The target, a heavy metal transport/detoxification protein from Natronorubrum bangense, had this sequence: MIGCRESSDVSYTENTPVRYPTSPKTERSLPSRPETPAMKQTTLEVTGMACDGCEATVTDALEALEGVASATADHEAGEVRVEHDETTVDEITVSGTIEDAGYDVAT

The starting binder was a nanobody with this sequence: EVQLVESGGGLVQTGGSLRLSCTASGSITNFIYMGWYRQVPGTQYELVAGINRSGRLYYEDSVKGRFTISRDNAKNTLYLQMNSLKPEDTGMYYCAGLRRGATRRSWGQGTQVTVSS

Predicted complex (target, then binder):
């Protein structure tokens, strides 16, 4: 069993994804509410997570990426679900981040 | 900060081949993954091919069997061998990757690939 590592608690209030107006920033037509990027929900099969601490390690790593709105991990189901802007965070980014955290992504 | 510099683009006839290179200013073993993206004018970037740190390969369906991604860690270089090129492959090709600990991808400046009929 791989030991799960505690993540640092860092505030990201000022580093929200909405600070990225540079990608096709033409025509944000409703400035009175936040422009939501084109969000995609991706579910991956992930093995090697043994406990809630492993789940937190994965979700913390994914949520640190600009363009990830949320991530959840379920070690019993062997699944990780990510809500992300696919133009800034694509599937290779998600799978690579999970693998770098120490867990295996199934095809 | 690491810089990525692409080369090898150009004009080629349908059925031709090109090999793109992407040289990093630092070690490419620090990348969680690297890949090639392309953009046809008026569209979003799309991942063409990728390789993660463990060697796992990714290919867009339209390029499978025609394109091959590879890397040479000693030369800090990522390659894309493009065979059987089609006009639909025309676009600006970018090398990109995510370094360990980074929050966003590093991108090259791009190299133009134009496939004539």
């Amino acid at each position: 069993m791989i030991g799960c590592r505690e993540s640092s608690d860092v505030s990201y209030t000022e580093n929200t994804p909405v600070r990225y107006p540079t990608s096709p920033k033409t025509e944000r037509s409703l400035p009175s509410r936040p422009e939501t990027p084109a969000m995609k929900q991706t579910t991956l099969e992930v093995t090697g997570m043994a406990c809630d601490g492993c789940e937190a390690t994965v979700t913390d790593a994914l949520e640190a990426l600009e363009g990830v709105a949320s991530a959840t991990a379920d070690h019993e189901a062997g699944e990780v679900r990510v809500e992300h802007d696919e133009t800034t965070v694509d599937e290779i980014t998600v799978s690579g981040t999970i693998e770098d955290a120490g867990y295996d992504v199934a095809t | 900060e690491v810089q990525l510099v692409e080369s090898g683009g150009g004009l080629v006839q349908t059925g031709g081949s090109l090999r793109l290179s992407c040289t990093a200013s630092g070690s490419i073993t620090n990348f969680i993954y690297m890949g090639w993206y392309r953009q046809v004018p008026g569209t979003q970037y799309e991942l063409v091919a990728g390789i993660n740190r463990s060697g796992r390969l990714y290919y867009e369906d339209s390029v499978k069997g025609r394109f091959t991604i590879s890397r040479d860690n000693a030369k800090n270089t990522l390659y894309l061998q493009m065979n059987s090129l089609k006009p639909e492959d025309t676009g600006m090709y970018y090398c990109a990757g995510l370094r360990r600990g980074a929050t966003r991808r590093s991108w090259g400046q791009g190299t133009q690939v134009t496939v004539s009929s």

The site lay along the target's helix from Ile92 to Asp100 and the neighboring loops around Leu65 and Thr88. It offered nonpolar surface at Leu65, Ile92 and Gly96, and negative charge at Glu66, Asp90, Glu99 and Asp100. Residues are numbered sequentially along each chain, not by an antibody scheme. All structures and outcomes described here were computed rather than measured.

In the starting model, the binder's Tyr33, Leu47 and Tyr58 gathered around target Ile92, with Tyr33 also hydrogen bonding to target Thr93 and Tyr58 to target Ser95. Binder Leu98 rested against target Leu65, and framework Tyr37 hydrogen bonded to target Asp90. The binder's Arg56, Arg100, Arg104 and Arg105 formed salt bridges with the target's Glu99, Asp100, Glu66 and Asp90, respectively. Every change below was made in the binder, and each variant was built on and compared with the best design so far.

Ile32Val, in CDR1, improved predicted binding and was carried forward. Valine lay against target Gly96 and Asp100, just as isoleucine had, but the binder shifted its position. A side chain shorter by one carbon may have let the loop settle more comfortably on the helix, although the contacts alone did not explain the gain.

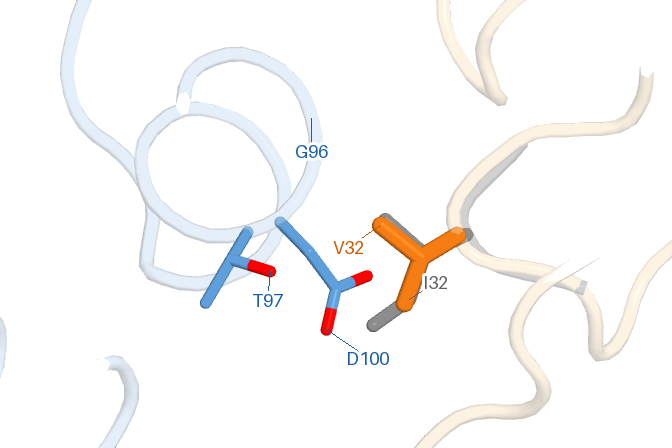
Ile32Val beside target Gly96, Thr97 and Asp100, with the old binder laid onto the new pose, the old side chain in gray, the new one in orange and target residues in blue. Throughout, dashed lines are the polar contacts of just the one model drawn; the text follows the consensus of the predictions, so the two can differ.

The variant combining Tyr33Pro, Gly50Ser, Leu98His and Arg99Pro was far inferior by the score and was discarded. Tyr33 had covered target Ile92 and Thr93, and Leu98 had met target Leu65, whereas Gly50 and Arg99 had made little or no contact. The variant could not be placed reliably on the target, so its contacts were unknown. Lost nonpolar packing and loops constrained by proline were both plausible causes.

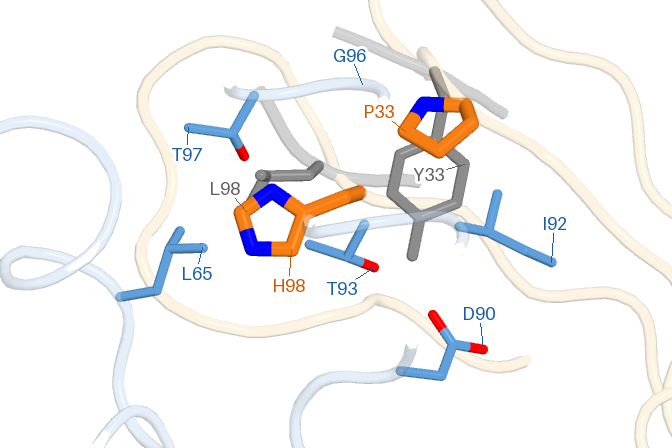
Tyr33Pro and Leu98His with target Leu65, Asp90, Ile92 and Thr93.

Together, Tyr58Thr, Gly101Ala, Thr103Gly and Arg105Val sharply reduced predicted binding, leaving no dependable model of the complex. Arg105 had paired with target Asp90 and hydrogen bonded to the backbone of target Thr87 and Thr88, which a valine side chain cannot do. Thr103 had shared a backbone hydrogen bond with target Glu66, and glycine may have loosened that stretch. Tyr58 by now only grazed target Ile92, and Gly101 had no regular partner.

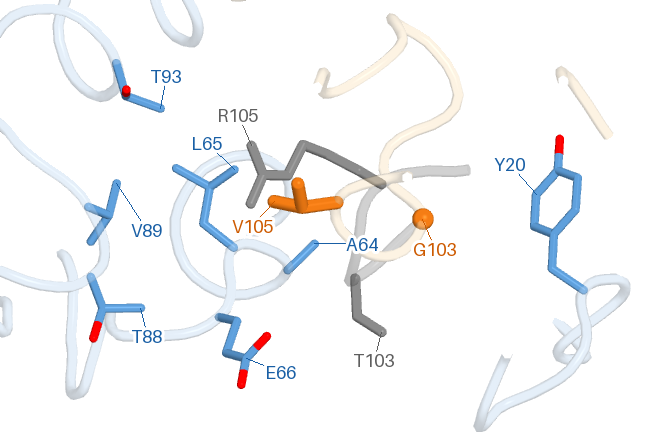
Arg105Val and Thr103Gly near target Leu65, Glu66, Thr88 and Val89.

Tyr33Ile, Arg56Met, Tyr58Ala and Arg105Thr were predicted to destabilize the complex greatly. They removed aromatic rings beside target Ile92, along with the positive charges facing target Glu99 and Asp90. No trustworthy binding arrangement emerged, and the cost of lost packing could not be separated from that of lost salt bridges.

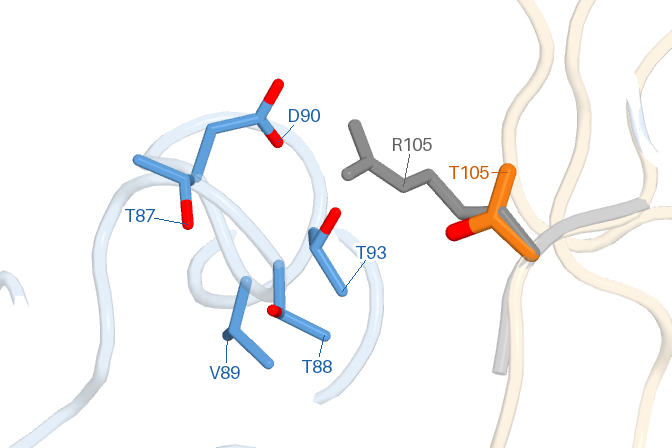
Arg105Thr, overlaid on the earlier pose, with target Thr87, Thr88 and Asp90.

With Gly50Arg, Tyr58Gly, Leu98Thr and Gly101Asn, predicted binding was much reduced and the binder's placement became uncertain. Gly50 and Tyr58 had both lightly touched target Ile92, so a long, charged arginine at position 50 may have crowded that nonpolar patch. Threonine also offered less hydrocarbon than Leu98 had presented to target Leu65. Neither explanation was tested alone.

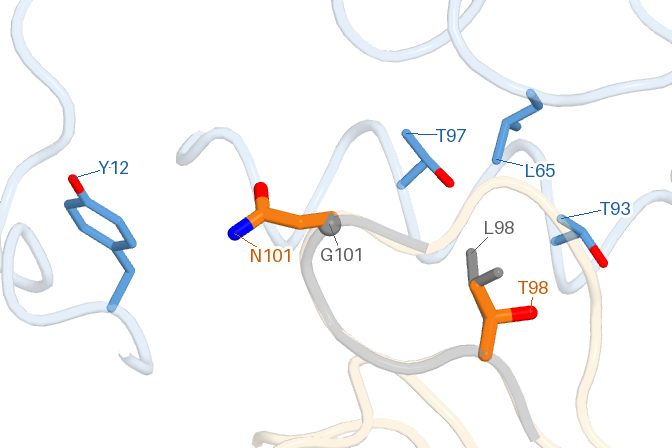
Leu98Thr and Gly101Asn, overlaid on the earlier pose, with target Leu65, Thr93 and Thr97.

A variant carrying Asn30Leu, Tyr33Met, Leu98Arg and Arg105Pro was markedly inferior by the score, and its contacts could not be assigned. Asn30 had not engaged the target consistently, but the other positions had. Methionine lacked the hydroxyl that Tyr33 could offer target Thr93, arginine brought charge to a position facing target Leu65, and proline could not replace the salt bridge to target Asp90. Any of these could have contributed.

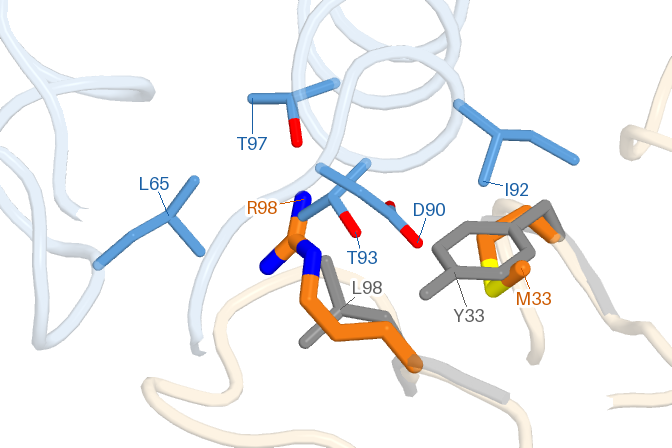
Tyr33Met and Leu98Arg, overlaid on the earlier pose, with target Leu65, Ile92 and Thr93.

Ser54Arg, Arg56Asn, Arg99Ala and Arg104Tyr greatly reduced predicted binding, and the model found no convincing fit. Ser54 had only brushed target Glu99, and Arg99 had lacked a steady partner. Arg56 and Arg104, however, had paired with target Glu99 and Glu66. The new arginine at position 54 did not rescue the set, suggesting that the placement of positive charge mattered.

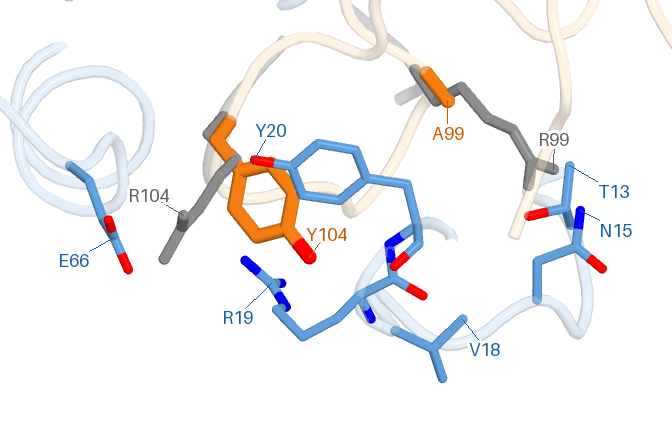
Arg104Tyr and Arg99Ala, overlaid on the earlier pose, with target Arg19, Tyr20 and Glu66.

Ile51Leu, in CDR2, was inferior by the score and was not kept. Both side chains made only glancing contact with target Ile92, so direct contacts did not account for the loss. The binder did move, perhaps because the different branching of leucine altered how the loop was supported.

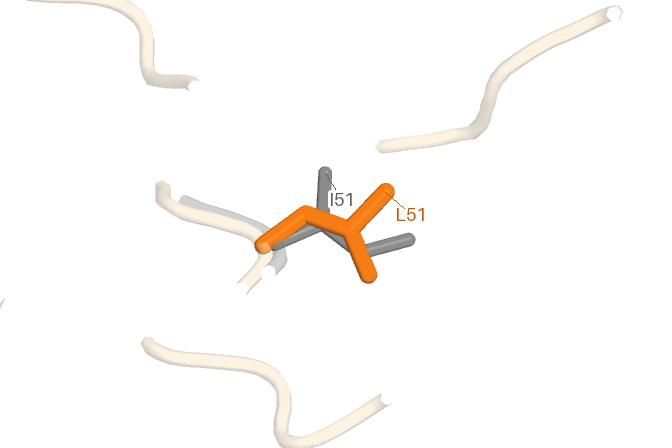
Ile51Leu, with the old binder laid onto the new pose and no target residue close enough to draw.

The combination of Tyr58Leu, Arg100Asp, Thr103Ile and Arg104Pro was predicted to destabilize the complex severely, and it gave no reliable structure. Binder Arg100 had lain against target Asp100 and formed a salt bridge with it, so aspartate probably replaced attraction with repulsion. Proline at position 104 also removed the charge facing target Glu66, right beside the backbone hydrogen bond made by binder Thr103.

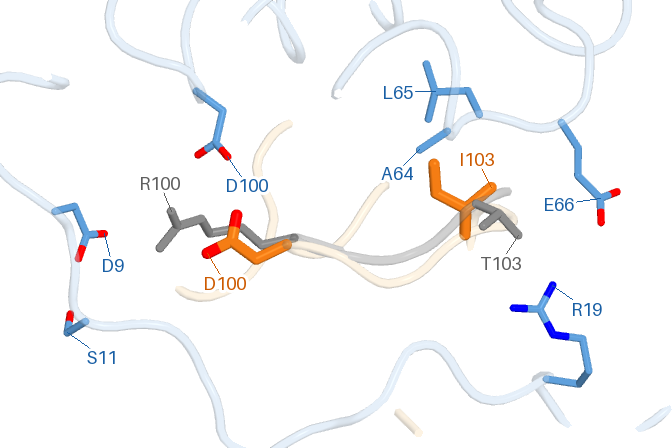
Thr103Ile and Arg100Asp, overlaid on the earlier pose, with target Leu65, Glu66 and Asp100.

Ala102Gly alone reduced predicted binding by a large margin and was set aside. This CDR3 alanine had scarcely touched target Leu65, yet without its methyl group the binder could no longer be positioned with confidence. So slight a contact did not explain the result. Added loop flexibility may have been costly, at least in this sequence.

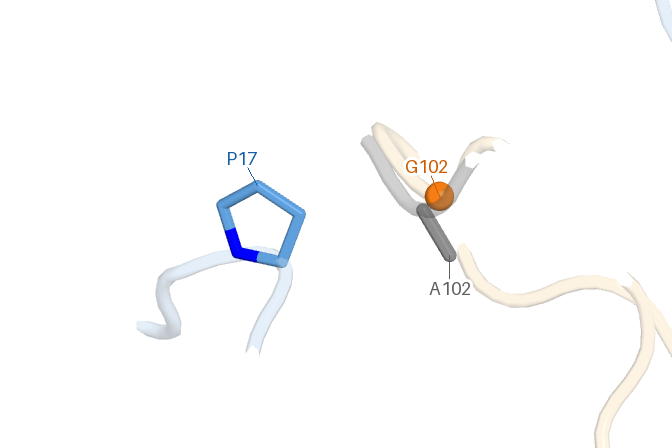
Ala102Gly, overlaid on the earlier pose, with target Pro17.

Asn52Leu was predicted to stabilize the complex greatly, and this variant became the best design so far. The CDR2 asparagine had hydrogen bonded to target Glu99. With the binder shifted, leucine instead nestled against target Ile92 and Gly96, which lie one helical turn apart. Glycine leaves an open patch on a helix, and covering it and the adjacent isoleucine with a nonpolar side chain was apparently worth more than the hydrogen bond.

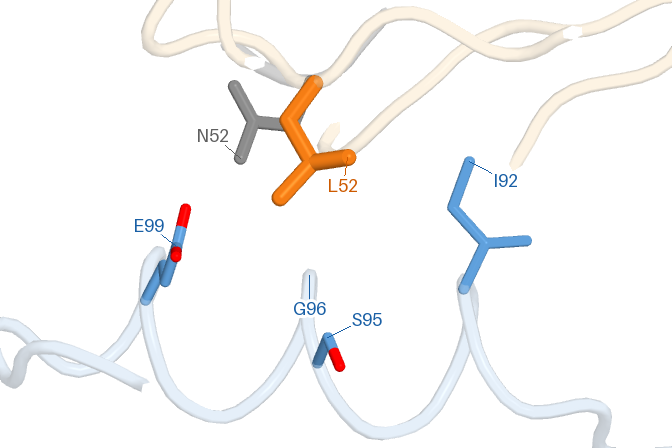
Asn52Leu with target Ile92, Ser95, Gly96 and Glu99.

Tyr33Trp, Gly50Arg, Tyr58Thr and Leu98Asn gave a variant that was far inferior by the score, with no well-defined binding position. Binder positions 33, 50 and 58 had all bordered target Ile92, where tryptophan and arginine may have been too bulky. Asparagine at position 98 also put a polar amide in place of the hydrocarbon that had met target Leu65.

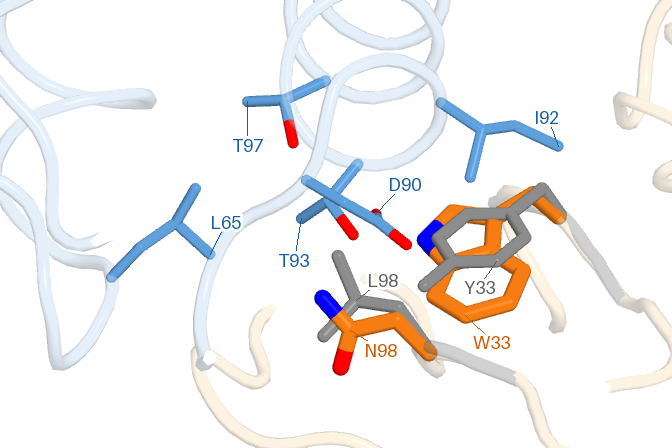
Tyr33Trp and Leu98Asn, overlaid on the earlier pose, with target Leu65, Ile92 and Thr93.

Thr29Ser, Ser54Phe, Tyr58Val and Ala102Gly together improved predicted binding, and all four were carried forward. The binder shifted, Val58 packed against target Ile92 where tyrosine had only skimmed it, and binder Arg56 gained a hydrogen bond to target Ser95. Ser29 had no steady contact, Phe54 lightly touched target Glu99 and Asp100, and Gly102 remained at the edge of target Leu65.

Closer packing at position 58 was a plausible source of the gain, but no variant isolated it. Ala102Gly, so unfavorable alone, was tolerated here alongside Leu52 and the other new residues, which suggested that its effect depended on the surrounding sequence.

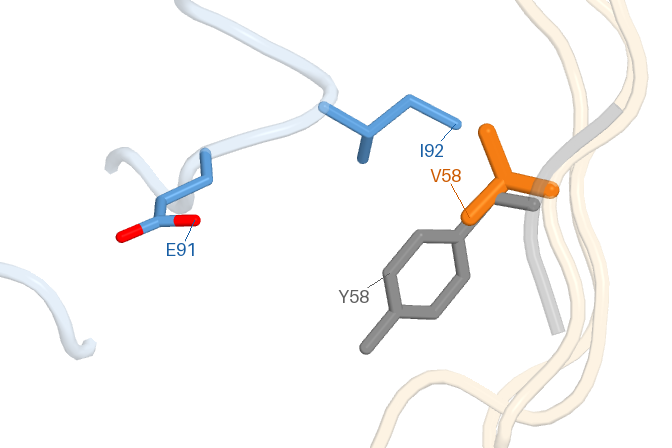
Tyr58Val with target Glu91 and Ile92.

After Arg53Thr, Arg56Gln, Leu98Glu and Arg100Ser, predicted binding was drastically reduced, and no credible arrangement was found. In the best design so far, Arg53 and Arg100 both paired with target Asp100, while Arg56 reached target Ser95, Glu99 and Thr107. Removing three positive charges and putting a negative one near target Leu65 probably made the binder a poor match for this acidic site.

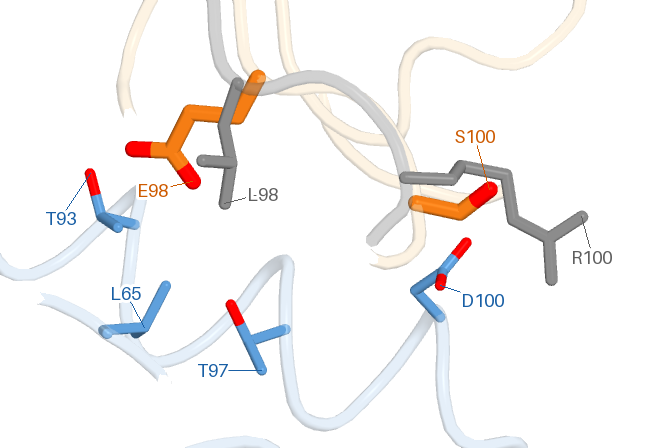
Arg100Ser and Leu98Glu, overlaid on the earlier pose, with target Leu65, Thr97 and Asp100.

The variant with Arg53Lys, Arg56Thr, Leu98Val and Arg100Met was also far inferior by the score. Lys53 kept the salt bridge to target Asp100, but Thr56 and Met100 made only faint contact with target Glu99 and Asp100, respectively. Val98 no longer reached target Leu65 and merely grazed target Thr93. The binder moved, and its unchanged Arg104 lost the salt bridge to target Glu66. One preserved charge pair seemed unable to offset these scattered losses.

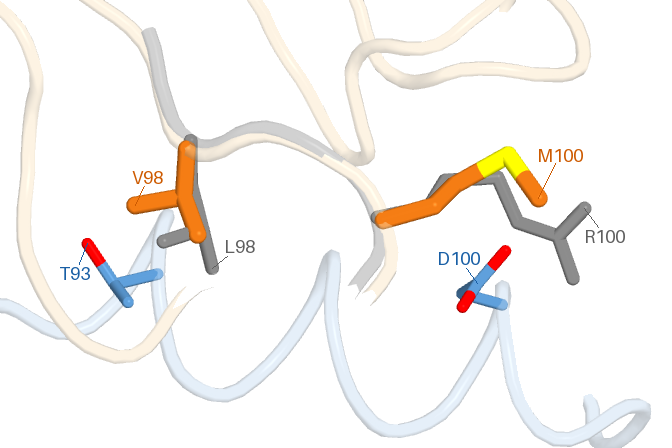
Arg100Met and Leu98Val with target Thr93 and Asp100, the old binder laid onto the new pose.

Leu57Ile, Val58Tyr, Arg100Pro and Thr103Pro were predicted to destabilize the complex strongly. Position 57 still had no regular partner, Tyr58 lost valine's close contact with target Ile92, and Pro100 gave up the salt bridge to target Asp100. Pro103 retained the backbone hydrogen bond to target Glu66 and added packing there. As the binder shifted, its Leu52 regained contact with target Gly96, but its Arg56 lost the hydrogen bond to target Ser95. The losses appeared to outweigh the new contacts.

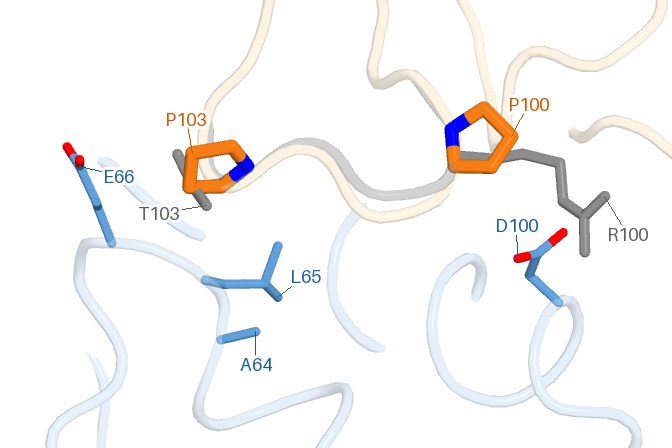
Thr103Pro and Arg100Pro with target Ala64, Leu65, Glu66 and Asp100.

The best design overall carried Thr29Ser, Ile32Val, Asn52Leu, Ser54Phe, Tyr58Val and Ala102Gly. It was far superior to the starting nanobody by the score, and its interface was predicted with confidence. Its sequence was: EVQLVESGGGLVQTGGSLRLSCTASGSISNFVYMGWYRQVPGTQYELVAGILRFGRLVYEDSVKGRFTISRDNAKNTLYLQMNSLKPEDTGMYYCAGLRRGGTRRSWGQGTQVTVSS

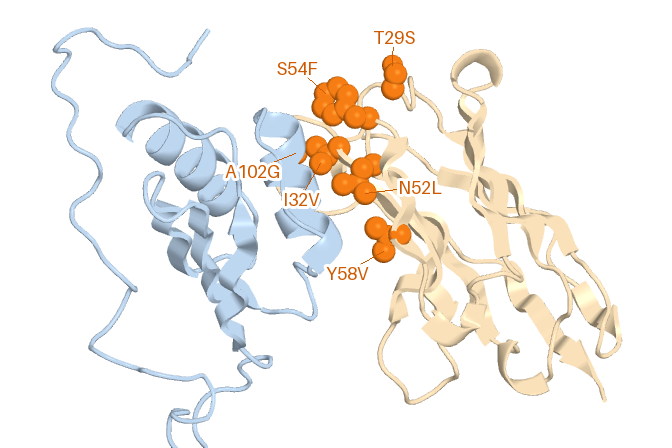
The whole final complex, with the target in pale blue, the binder in pale orange and the side chains that differ from the start as orange spheres.

The predictions favored a binder that covered the target's helix with modestly sized nonpolar side chains: Val32 against target Gly96 and Asp100, and Leu47, Leu52 and Val58 around target Ile92. The evidence was most direct for Leu52 and Val32, each introduced alone. The favored design also kept Tyr33 over target Ile92 and Thr93, Tyr37 at target Asp90, Leu98 on target Leu65, and a backbone hydrogen bond from position 103 to target Glu66.

Around this center, the predictions favored long, positively charged side chains: Arg53 and Arg100 for target Asp100, Arg56 for target Glu99, Arg104 for target Glu66, and Arg105 for target Asp90. They disfavored variants that stripped these charges, replaced Tyr33 or Leu98, enlarged Gly50 or put proline into CDR3, although such changes always came in groups and their individual costs remained unknown. Even the conservative Ile51Leu was disfavored, and glycine at position 102 was tolerated only in the company of other changes.